# An antibody Fv against ribosomal protein bS6

The target is bS6, a protein of the small ribosomal subunit, from Gammaproteobacteria. The site is a helical surface, bordered by a short loop, where charged side chains surround small and nonpolar ones. Nothing described here has been made or tested; all structures and binding effects are predictions.

Target sequence: MRHYEIVFLVHPDQSEQVPAMIERYRTAIESRDGTIHRLEDWGRRQLEYPINKVHKAHYVMMNIECDKEALEEITTAFRFNDAVIRNLVITRKAAITEASPLARPAKEERPAAPAPAPVADAPAAKETAATEG

Starting Fv: VH: QVQLVQSGAEMKKPGASVKVSCKASGYTFKRSFMHWVRQAPGQGLEWMGWIFPKKGRTNYAQKFQDWVTMTRDTSINTAYMELRLRSDDTAVYYCARLYVSIFFQFLPDWGQGTLVTVSS VL: DIQMTQSPSFLSASVGDRVTITCRASQGINNDLAWYQQKPGKAPKLLIYAASSLYRGVPSRFGGSGSGTEFTLTISSLQPEDFATYYCQQDFSTPWTFGPGTKVEIK

The two are predicted to dock like this:
Amino acid sequence: MRHYEIVFLVHPDQSEQVPAMIERYRTAIESRDGTIHRLEDWGRRQLEYPINKVHKAHYVMMNIECDKEALEEITTAFRFNDAVIRNLVITRKAAITEASPLARPAKEERPAAPAPAPVADAPAAKETAATEG
Amino acid sequence: QVQLVQSGAEMKKPGASVKVSCKASGYTFKRSFMHWVRQAPGQGLEWMGWIFPKKGRTNYAQKFQDWVTMTRDTSINTAYMELRLRSDDTAVYYCARLYVSIFFQFLPDWGQGTLVTVSS
Amino acid sequence: DIQMTQSPSFLSASVGDRVTITCRASQGINNDLAWYQQKPGKAPKLLIYAASSLYRGVPSRFGGSGSGTEFTLTISSLQPEDFATYYCQQDFSTPWTFGPGTKVEIK
């Protein structure tokens, strides 16, 4: 079991799918003895730069503890889900449970800056970018 | 092999409560979501909700939110569905085990069903 | 809530016939659809998950197709044990919902 921080961006036209996606991910992670230590739905936010002509995205952030198999399933799902336009996975040393500054309802802001692409202790986590499907 | 064995049939009056049990074997009970689905005589299937036994977390269909309580006892691998009964709650009540991955989910294992008859 | 419909509600068929049952969702549900078979007095039995994936132990004469809002269950050569009621079910979002069922009877 390792700790990961995951941010994924959903196409704004597909925001209605976000609750279902979150429920599926939570259910699958917990069924593998994983834990979701923090999950924040940041809603639609302006992108600093467009992604495939899209200027806003629905941001979701989660801090999870899971095995390598569960992480691989999650990153594969991002790659094959056309609604996910970007994702970032960062290996963390410990659980993060405290609410982020972006949990508050707020004016539009840039996404939380991800940590640099880390070399995980073992197994390695990867940064991935979901593009149009 | 997975088995879900439910408690026996019950006859109740409107306003009473019924507590149906579902005893599980053949898998890790606490790590699998348990769903409850009912079927009125001659009718289709109606999803009621689920419980996650490890945490006791539940999700109820809105129709049942004020009427149903789902619980479990992980020491005996048993899930429970308690319903405050109305006259139209006559049905067979099923428990069903969830299989889930990121990509797909389904209910491969079902209990035999428990008939609850509500008569005034 | 996502409403599921099925067509037809009822059909009569002979052993050996090809049977097609249609299921429609009130909104897009990707491939998050399962098919169940139910015989009188018995619990539902899973046939198909993820719209088209055959559950283990289910005969290959059963097949599923579709995505989005429209889905089909096909039985390529109906057998005596296939006379039952068939339900589609979406697992895209809670509350999970079932179609009203299609009863398949002997002609």
């Amino acid at each position: 079991m390792r700790h990961y921080e995951i941010v994924f961006l959903v196409h704004p036209d597909q925001s209605e799918q976000v609750p279902a996606m979150i429920e599926r991910y939570r259910t699958a992670i917990e069924s593998r003895d994983g834990t979701i230590h923090r999950l924040e739905d940041w809603g639609r936010r302006q992108l600093e730069y467009p992604i495939n002509k899209v200027h806003k995205a629905h941001y979701v952030m989660m801090n999870i503890e899971c095995d390598k198999e569960a992480l691989e399933e999650i990153t594969t799902a991002f790659r094959f889900n056309d609604a996910v336009i970007r994702n970032l996975v960062i290996t963390r040393k410990a659980a993060i449970t405290e609410a982020s500054p972006l949990a508050r309802p707020a004016k539009e802001e840039r996404p939380a800056a991800p940590a640099p692409a880390p070399v995980a202790d073992a197994p390695a986590a990867k940064e991935t970018a979901a593009t149009e499907g | 092999q997975v088995q879900l064995v439910q408690s026996g049939a019950e006859m109740k009056k409107p306003g009473a409560s019924v507590k149906v049990s579902c005893k599980a074997s053949g898998y890790t009970f606490k790590r699998s979501f348990m769903h409850w689905v009912r079927q009125a005589p001659g009718q289709g299937l109606e999803w009621m909700g689920w419980i996650f036994p490890k945490k006791g977390r539940t999700n109820y269909a809105q129709k049942f939110q004020d009427w149903v309580t789902m619980t479990r006892d992980t020491s005996i691998n048993t899930a429970y569905m308690e319903l405050r009964l109305r006259s139209d709650d006559t049905a067979v009540y099923y428990c069903a085990r969830l299989y889930v991955s990121i990509f797909f989910q389904f209910l491969p294992d079902w209990g035999q069903g428990t008939l609850v008859t509500v008569s005034s | 809530d996502i409403q599921m419909t099925q067509s037809p509600s009822f059909l009569s068929a002979s052993v050996g016939d090809r049977v097609t049952i249609t299921c429609r969702a009130s909104q897009g549900i990707n491939n998050d659809l399962a098919w169940y078979q139910q015989k009188p007095g018995k619990a539902p039995k899973l046939l198909i998950y993820a719209a088209s994936s055959l559950y283990r132990g289910v005969p290959s004469r059963f097949g599923g197709s579709g995505s989005g809002t429209e889905f089909t269950l096909t039985i390529s050569s109906l057998q005596p044990e296939d006379f039952a009621t068939y339900y589609c079910q979406q697992d895209f979002s809670t509350p999970w919902t079932f179609g009203p069922g299609t009863k398949v009877e002997i002609k």

Residues are numbered sequentially along each chain, without an antibody numbering scheme. Initially, the heavy chain pairs basic residues with target E30 and D33, and its CDR-H3 lies across two helices, around target A28 and A77. The light chain meets target Q17, A20 and R24. Each variant adds one mutation to the incumbent, the best design so far, and is compared with it.

## The CDR-H2 edge and the CDR-L3 contact

Here R to P at heavy-chain position 57 sharply lowers predicted binding. The arginine forms a salt bridge with target E30, although it also lies near the like charge of target R26. The proline variant yields no reliable model of the complex. Proline removes the charge and restricts the backbone, and either effect could be responsible. The starting design remains the incumbent.

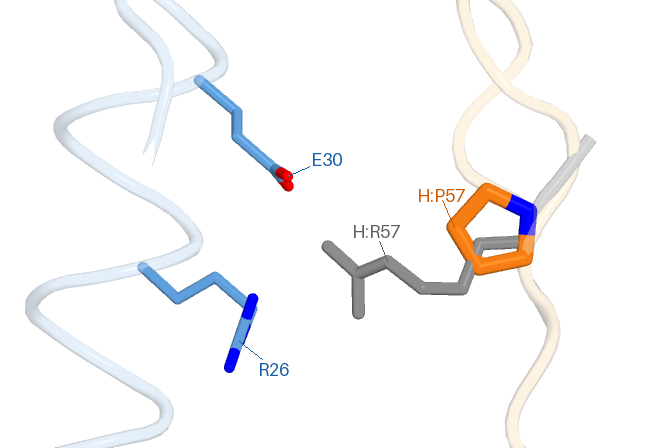
R to P at heavy-chain position 57, laid onto the earlier pose near target R26 and E30, with the old side chain gray, the new one orange and target residues blue. In every panel, a dashed line is a polar contact in that particular model; the text follows the consensus of the predictions, so the two can differ.

The variant with S to L at light-chain position 93 shows a large gain in computed affinity and becomes the incumbent. Serine only grazes target A20, whereas leucine rests against P19, A20 and E23, probably covering nonpolar surface that serine cannot reach. Next door, light-chain T94 gains packing and a backbone hydrogen bond with target E23. Heavy-chain F33 now touches target E30, while heavy-chain K55 loses its salt bridge to that residue.

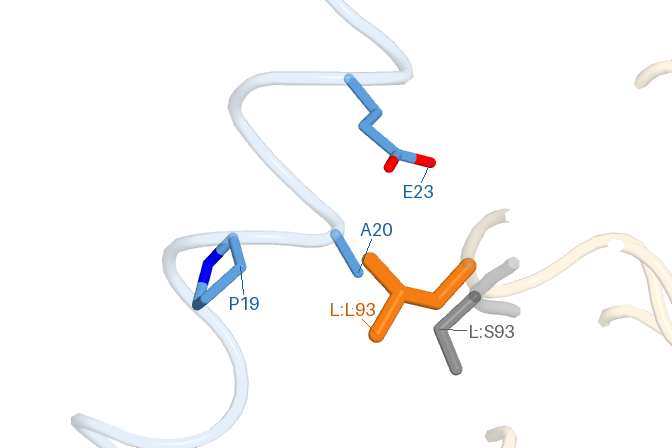
S to L at light-chain position 93, with target P19, A20 and E23.

With L to F at light-chain position 93, the variant is predicted to be a worse binder than the incumbent. Phenylalanine touches the same target residues, P19, A20 and E23, so the contacts alone do not explain the loss. A flat, rigid ring may fit this patch less closely than leucine, which stays.

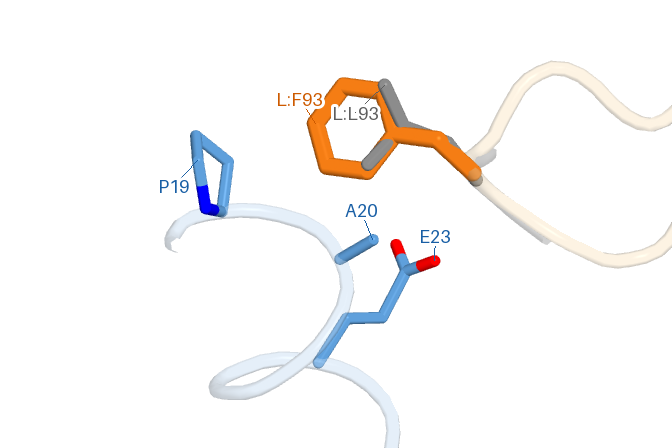
L to F at light-chain position 93, with target P19, A20 and E23.

## CDR-H3 and CDR-L3 along the helices

F to Y at heavy-chain position 104 seems to enhance affinity in the model, and is carried forward. Either ring makes only glancing contact with target R24. The pose shifts, and heavy-chain K55 regains its salt bridge with target E30. The added hydroxyl has no evident target partner, so its benefit may be indirect, perhaps through the way the loop settles.

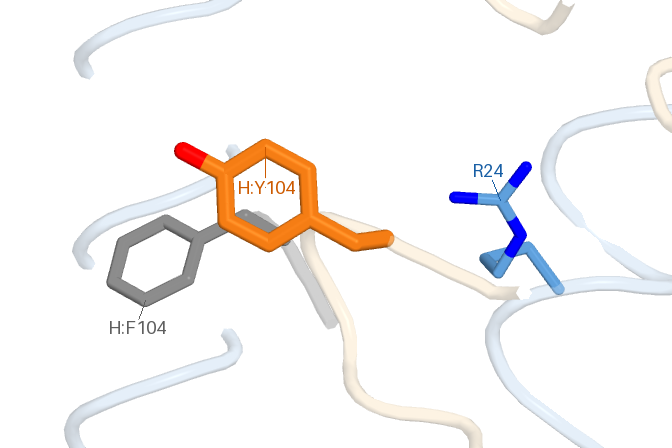
F to Y at heavy-chain position 104, with target R24.

Within CDR-L3, T to D at light-chain position 94 strongly disfavors predicted binding. Threonine lies against target E23 and hydrogen-bonds to it through both side chain and backbone. With aspartate, no dependable pose emerges. Replacing a hydroxyl donor with a negative charge beside a glutamate is a plausible cause, and threonine is kept.

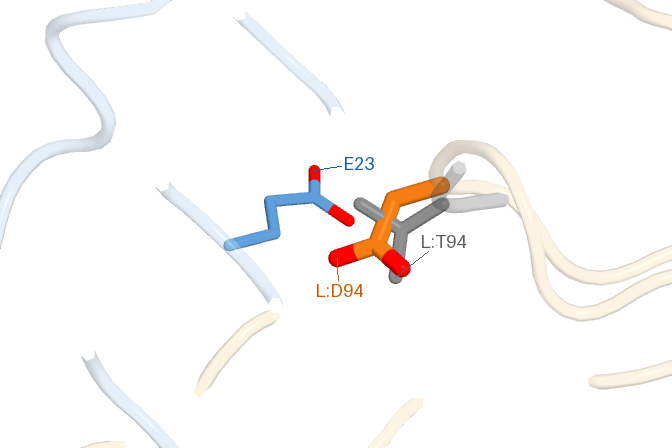
T to D at light-chain position 94, laid onto the earlier pose beside target E23.

Grafting F to Y at heavy-chain position 103 onto the incumbent leaves its modelled grip about the same. The backbone hydrogen bond to target R24 and the contact with A77 survive, but packing against T76 is lost. In the shifted pose, heavy-chain R57 presses against target R26, close to its like charge. The hydroxyl appears tolerated without adding anything, so phenylalanine stays.

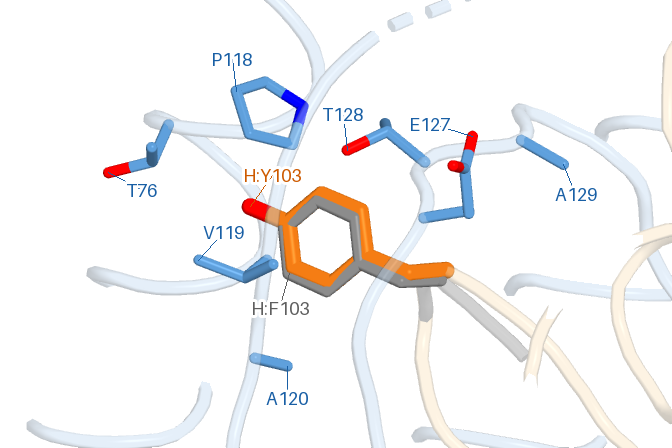
F to Y at heavy-chain position 103, with the old binder laid onto the new pose, showing target T76 and C-terminal residues including P118 and E127.

Here L to V at light-chain position 93 greatly lowers predicted binding. Of leucine's target partners P19, A20 and E23, valine keeps only A20. The pose moves, light-chain T94 loses its packing and hydrogen bonds with target E23, and heavy-chain R57 approaches the positive charge of target R26. Valine, like serine, seems too short to span the patch and support the neighboring contacts. Leucine remains.

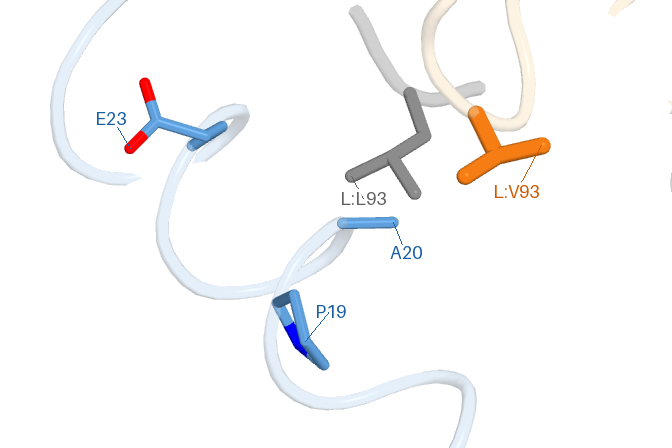
L to V at light-chain position 93, with target P19, A20 and E23.

## Polar positions of the light chain

The variant with N to D at light-chain position 30 shows a large loss in computed affinity and is set aside. Both side chains merely brush target Q17. Elsewhere, light-chain L93 loses contact with target E23, and heavy-chain I102 gains a backbone hydrogen bond to target R24. These changes hardly account for so large an effect, though exchanging a neutral hydrogen-bond donor for a charged group may contribute.

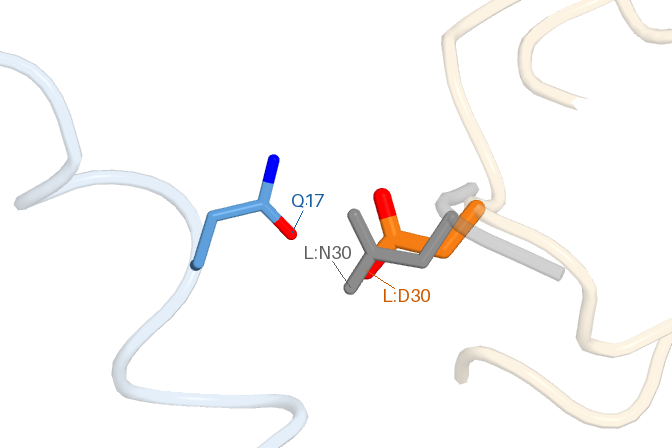
N to D at light-chain position 30, with target Q17.

With T to Y at light-chain position 94, the variant is predicted to be a far worse binder than the incumbent. Threonine's close fit to target E23 gives way to a complex that cannot be modelled with confidence. Tyrosine retains a hydroxyl but carries it at the end of a bulky ring. Together with the aspartate result, this suggests that the position needs a compact, uncharged donor, and threonine stays.

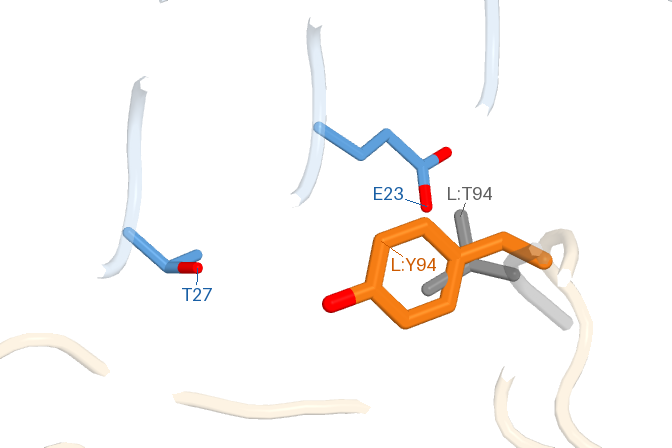
T to Y at light-chain position 94, laid onto the earlier pose near target E23 and T27.

D to N at light-chain position 32 seems to diminish affinity in the model. The salt bridge to target R24 becomes a hydrogen bond, and the pose shifts. Heavy-chain F103 reaches target F80 but loses its backbone hydrogen bond to R24, and heavy-chain K55 parts from target E30. Since the two side chains are nearly the same shape, charge probably matters here. Aspartate is retained.

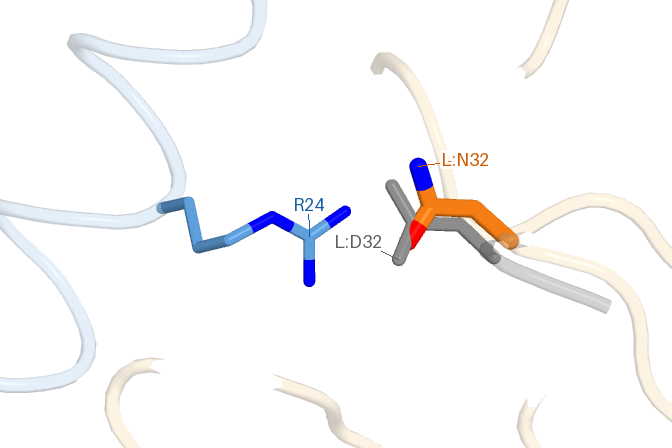
D to N at light-chain position 32, with target R24.

## The rims at target D33 and Q17

Within CDR-H1, R to T at heavy-chain position 31 favors predicted binding, and this variant becomes the incumbent. Arginine both touches target D33 and forms a salt bridge with it; threonine keeps only the packing, in a shifted pose. The contacts do not explain the gain. Possibly the bridge adds little because heavy-chain K54 also pairs with D33, while a shorter side chain costs less to hold in place.

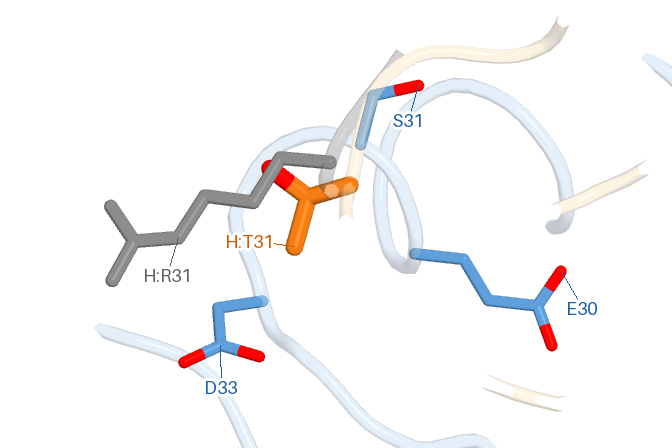
R to T at heavy-chain position 31, with the old binder laid onto the new pose beside target E30, S31 and D33.

Grafting F to Y at light-chain position 92 onto the incumbent leaves its predicted grip essentially unchanged. Phenylalanine lies against target Q17 and A20, and tyrosine against A20 alone. As the pose adjusts, a hydrogen bond that the incumbent makes from light-chain N30 to target Q17 also disappears. These Q17 contacts appear dispensable in this setting, but with nothing gained, phenylalanine stays.

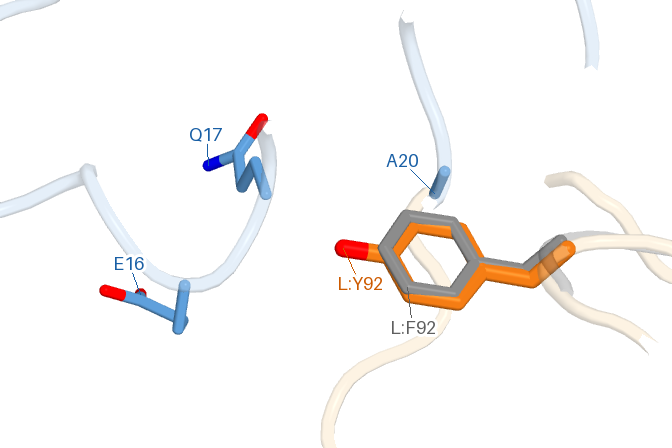
F to Y at light-chain position 92, with target E16, Q17 and A20.

Here F to L at light-chain position 92 lowers modelled binding, and is not kept. Like tyrosine, leucine holds only target A20, and the pose shifts with loss of the bond between light-chain N30 and target Q17. This time, light-chain L93 also loses its packing on target E23, and light-chain T94 its backbone hydrogen bond there. The comparison suggests that an aromatic ring helps seat the rest of CDR-L3.

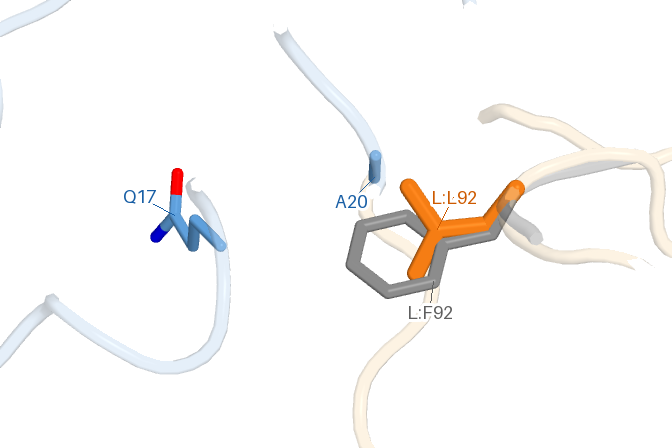
F to L at light-chain position 92, with target Q17 and A20.

## Loop positions around the contact surface

The variant with G to S at light-chain position 28 shows no appreciable change in computed affinity. Neither residue makes a lasting contact with the target, although the pose shifts. This part of CDR-L1 apparently has room for a small side chain, and the incumbent keeps its glycine.

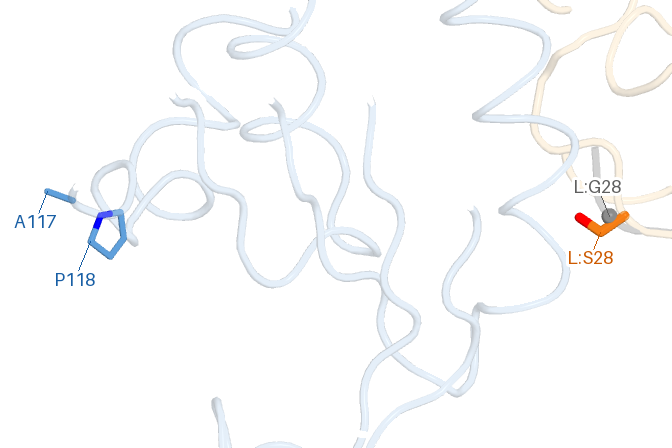
G to S at light-chain position 28, with target A117 and P118.

With P to T at heavy-chain position 108, the variant is expected to be a worse binder than the incumbent. The pose changes, yet neither residue touches the target consistently, so direct contacts offer no explanation. Proline may help hold the base of CDR-H3 in shape, and it is retained.

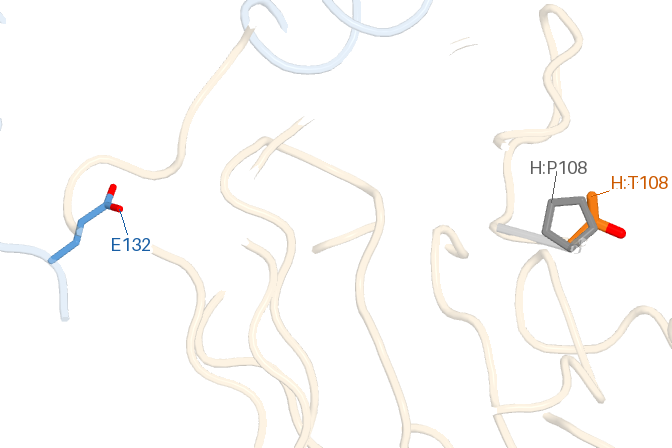
P to T at heavy-chain position 108, with target E132.

Y to W at heavy-chain position 104 seems to diminish affinity in the model. Tryptophan, like tyrosine and phenylalanine before it, only skims target R24, and the pose shifts again. The contacts do not distinguish these rings. Tyrosine, which stays, may offer a size and hydroxyl placement that suit the loop better than either alternative.

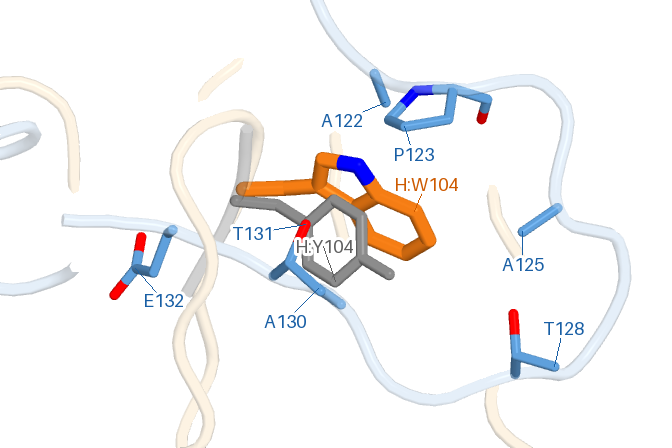
Y to W at heavy-chain position 104, with C-terminal target residues including P123, T128 and E132.

Within CDR-H2, F to Y at heavy-chain position 52 has a roughly neutral influence on predicted binding. The ring still lies against target E30, and in a shifted pose the hydroxyl adds a hydrogen bond to that residue's backbone. The new bond may only repay the cost of displacing water. The incumbent is unchanged.

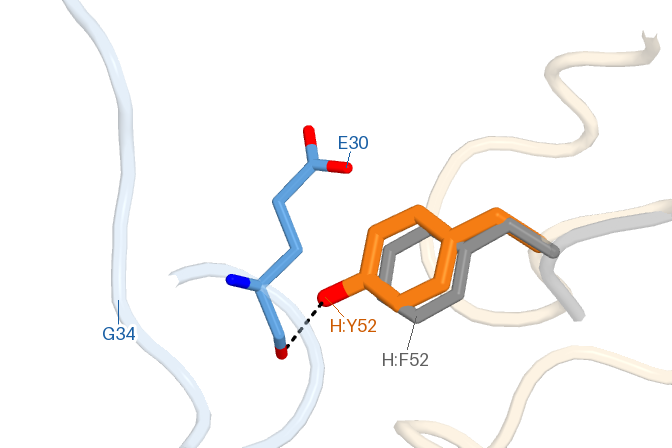
F to Y at heavy-chain position 52, with target E30 and G34.

## The assembled interface

The best design overall carries S to L at light-chain position 93, F to Y at heavy-chain position 104 and R to T at heavy-chain position 31. It is predicted to bind far better than the starting Fv, with a confidently modelled interface.

Final Fv: VH: QVQLVQSGAEMKKPGASVKVSCKASGYTFKTSFMHWVRQAPGQGLEWMGWIFPKKGRTNYAQKFQDWVTMTRDTSINTAYMELRLRSDDTAVYYCARLYVSIFYQFLPDWGQGTLVTVSS VL: DIQMTQSPSFLSASVGDRVTITCRASQGINNDLAWYQQKPGKAPKLLIYAASSLYRGVPSRFGGSGSGTEFTLTISSLQPEDFATYYCQQDFLTPWTFGPGTKVEIK

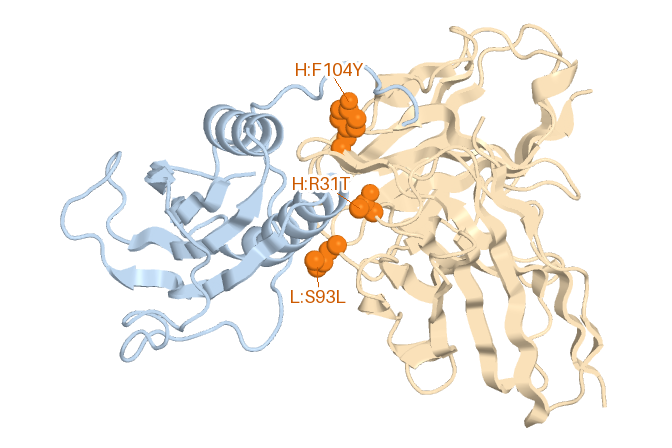
The whole final complex, with the target pale blue, the binder pale orange and the side chains that differ from the start as orange spheres.

On the light chain, the predictions favor an aromatic ring at 92 against target A20, leucine at 93 across target P19, A20 and E23, and threonine at 94 to hydrogen-bond with E23. Target R24 calls for negative charge, supplied by light-chain D32 and D91, while light-chain position 30 fares better as neutral asparagine.

On the heavy chain, V100, I102 and F103 provide the nonpolar contact spanning target T27, A28, T76 and A77, although only 103 was varied. Rings at 33 and 52 cover target E30, and R57 and K54 pair with target E30 and D33, respectively. The models also prefer threonine to arginine at 31, tyrosine at 104 and proline at 108, for reasons the contacts leave open.

The predictions argue against acid or bulk at light-chain 94, a short side chain or a phenyl ring at light-chain 93, and removing the ring at light-chain 92. They also disfavor adding a negative charge at light-chain 30 or removing the one at light-chain 32, and placing proline at heavy-chain 57, tryptophan at heavy-chain 104 or threonine at heavy-chain 108. Overall, they favor side chains that fit the helical surface closely, since an extra salt bridge or hydrogen bond at the rim does not by itself improve modelled binding.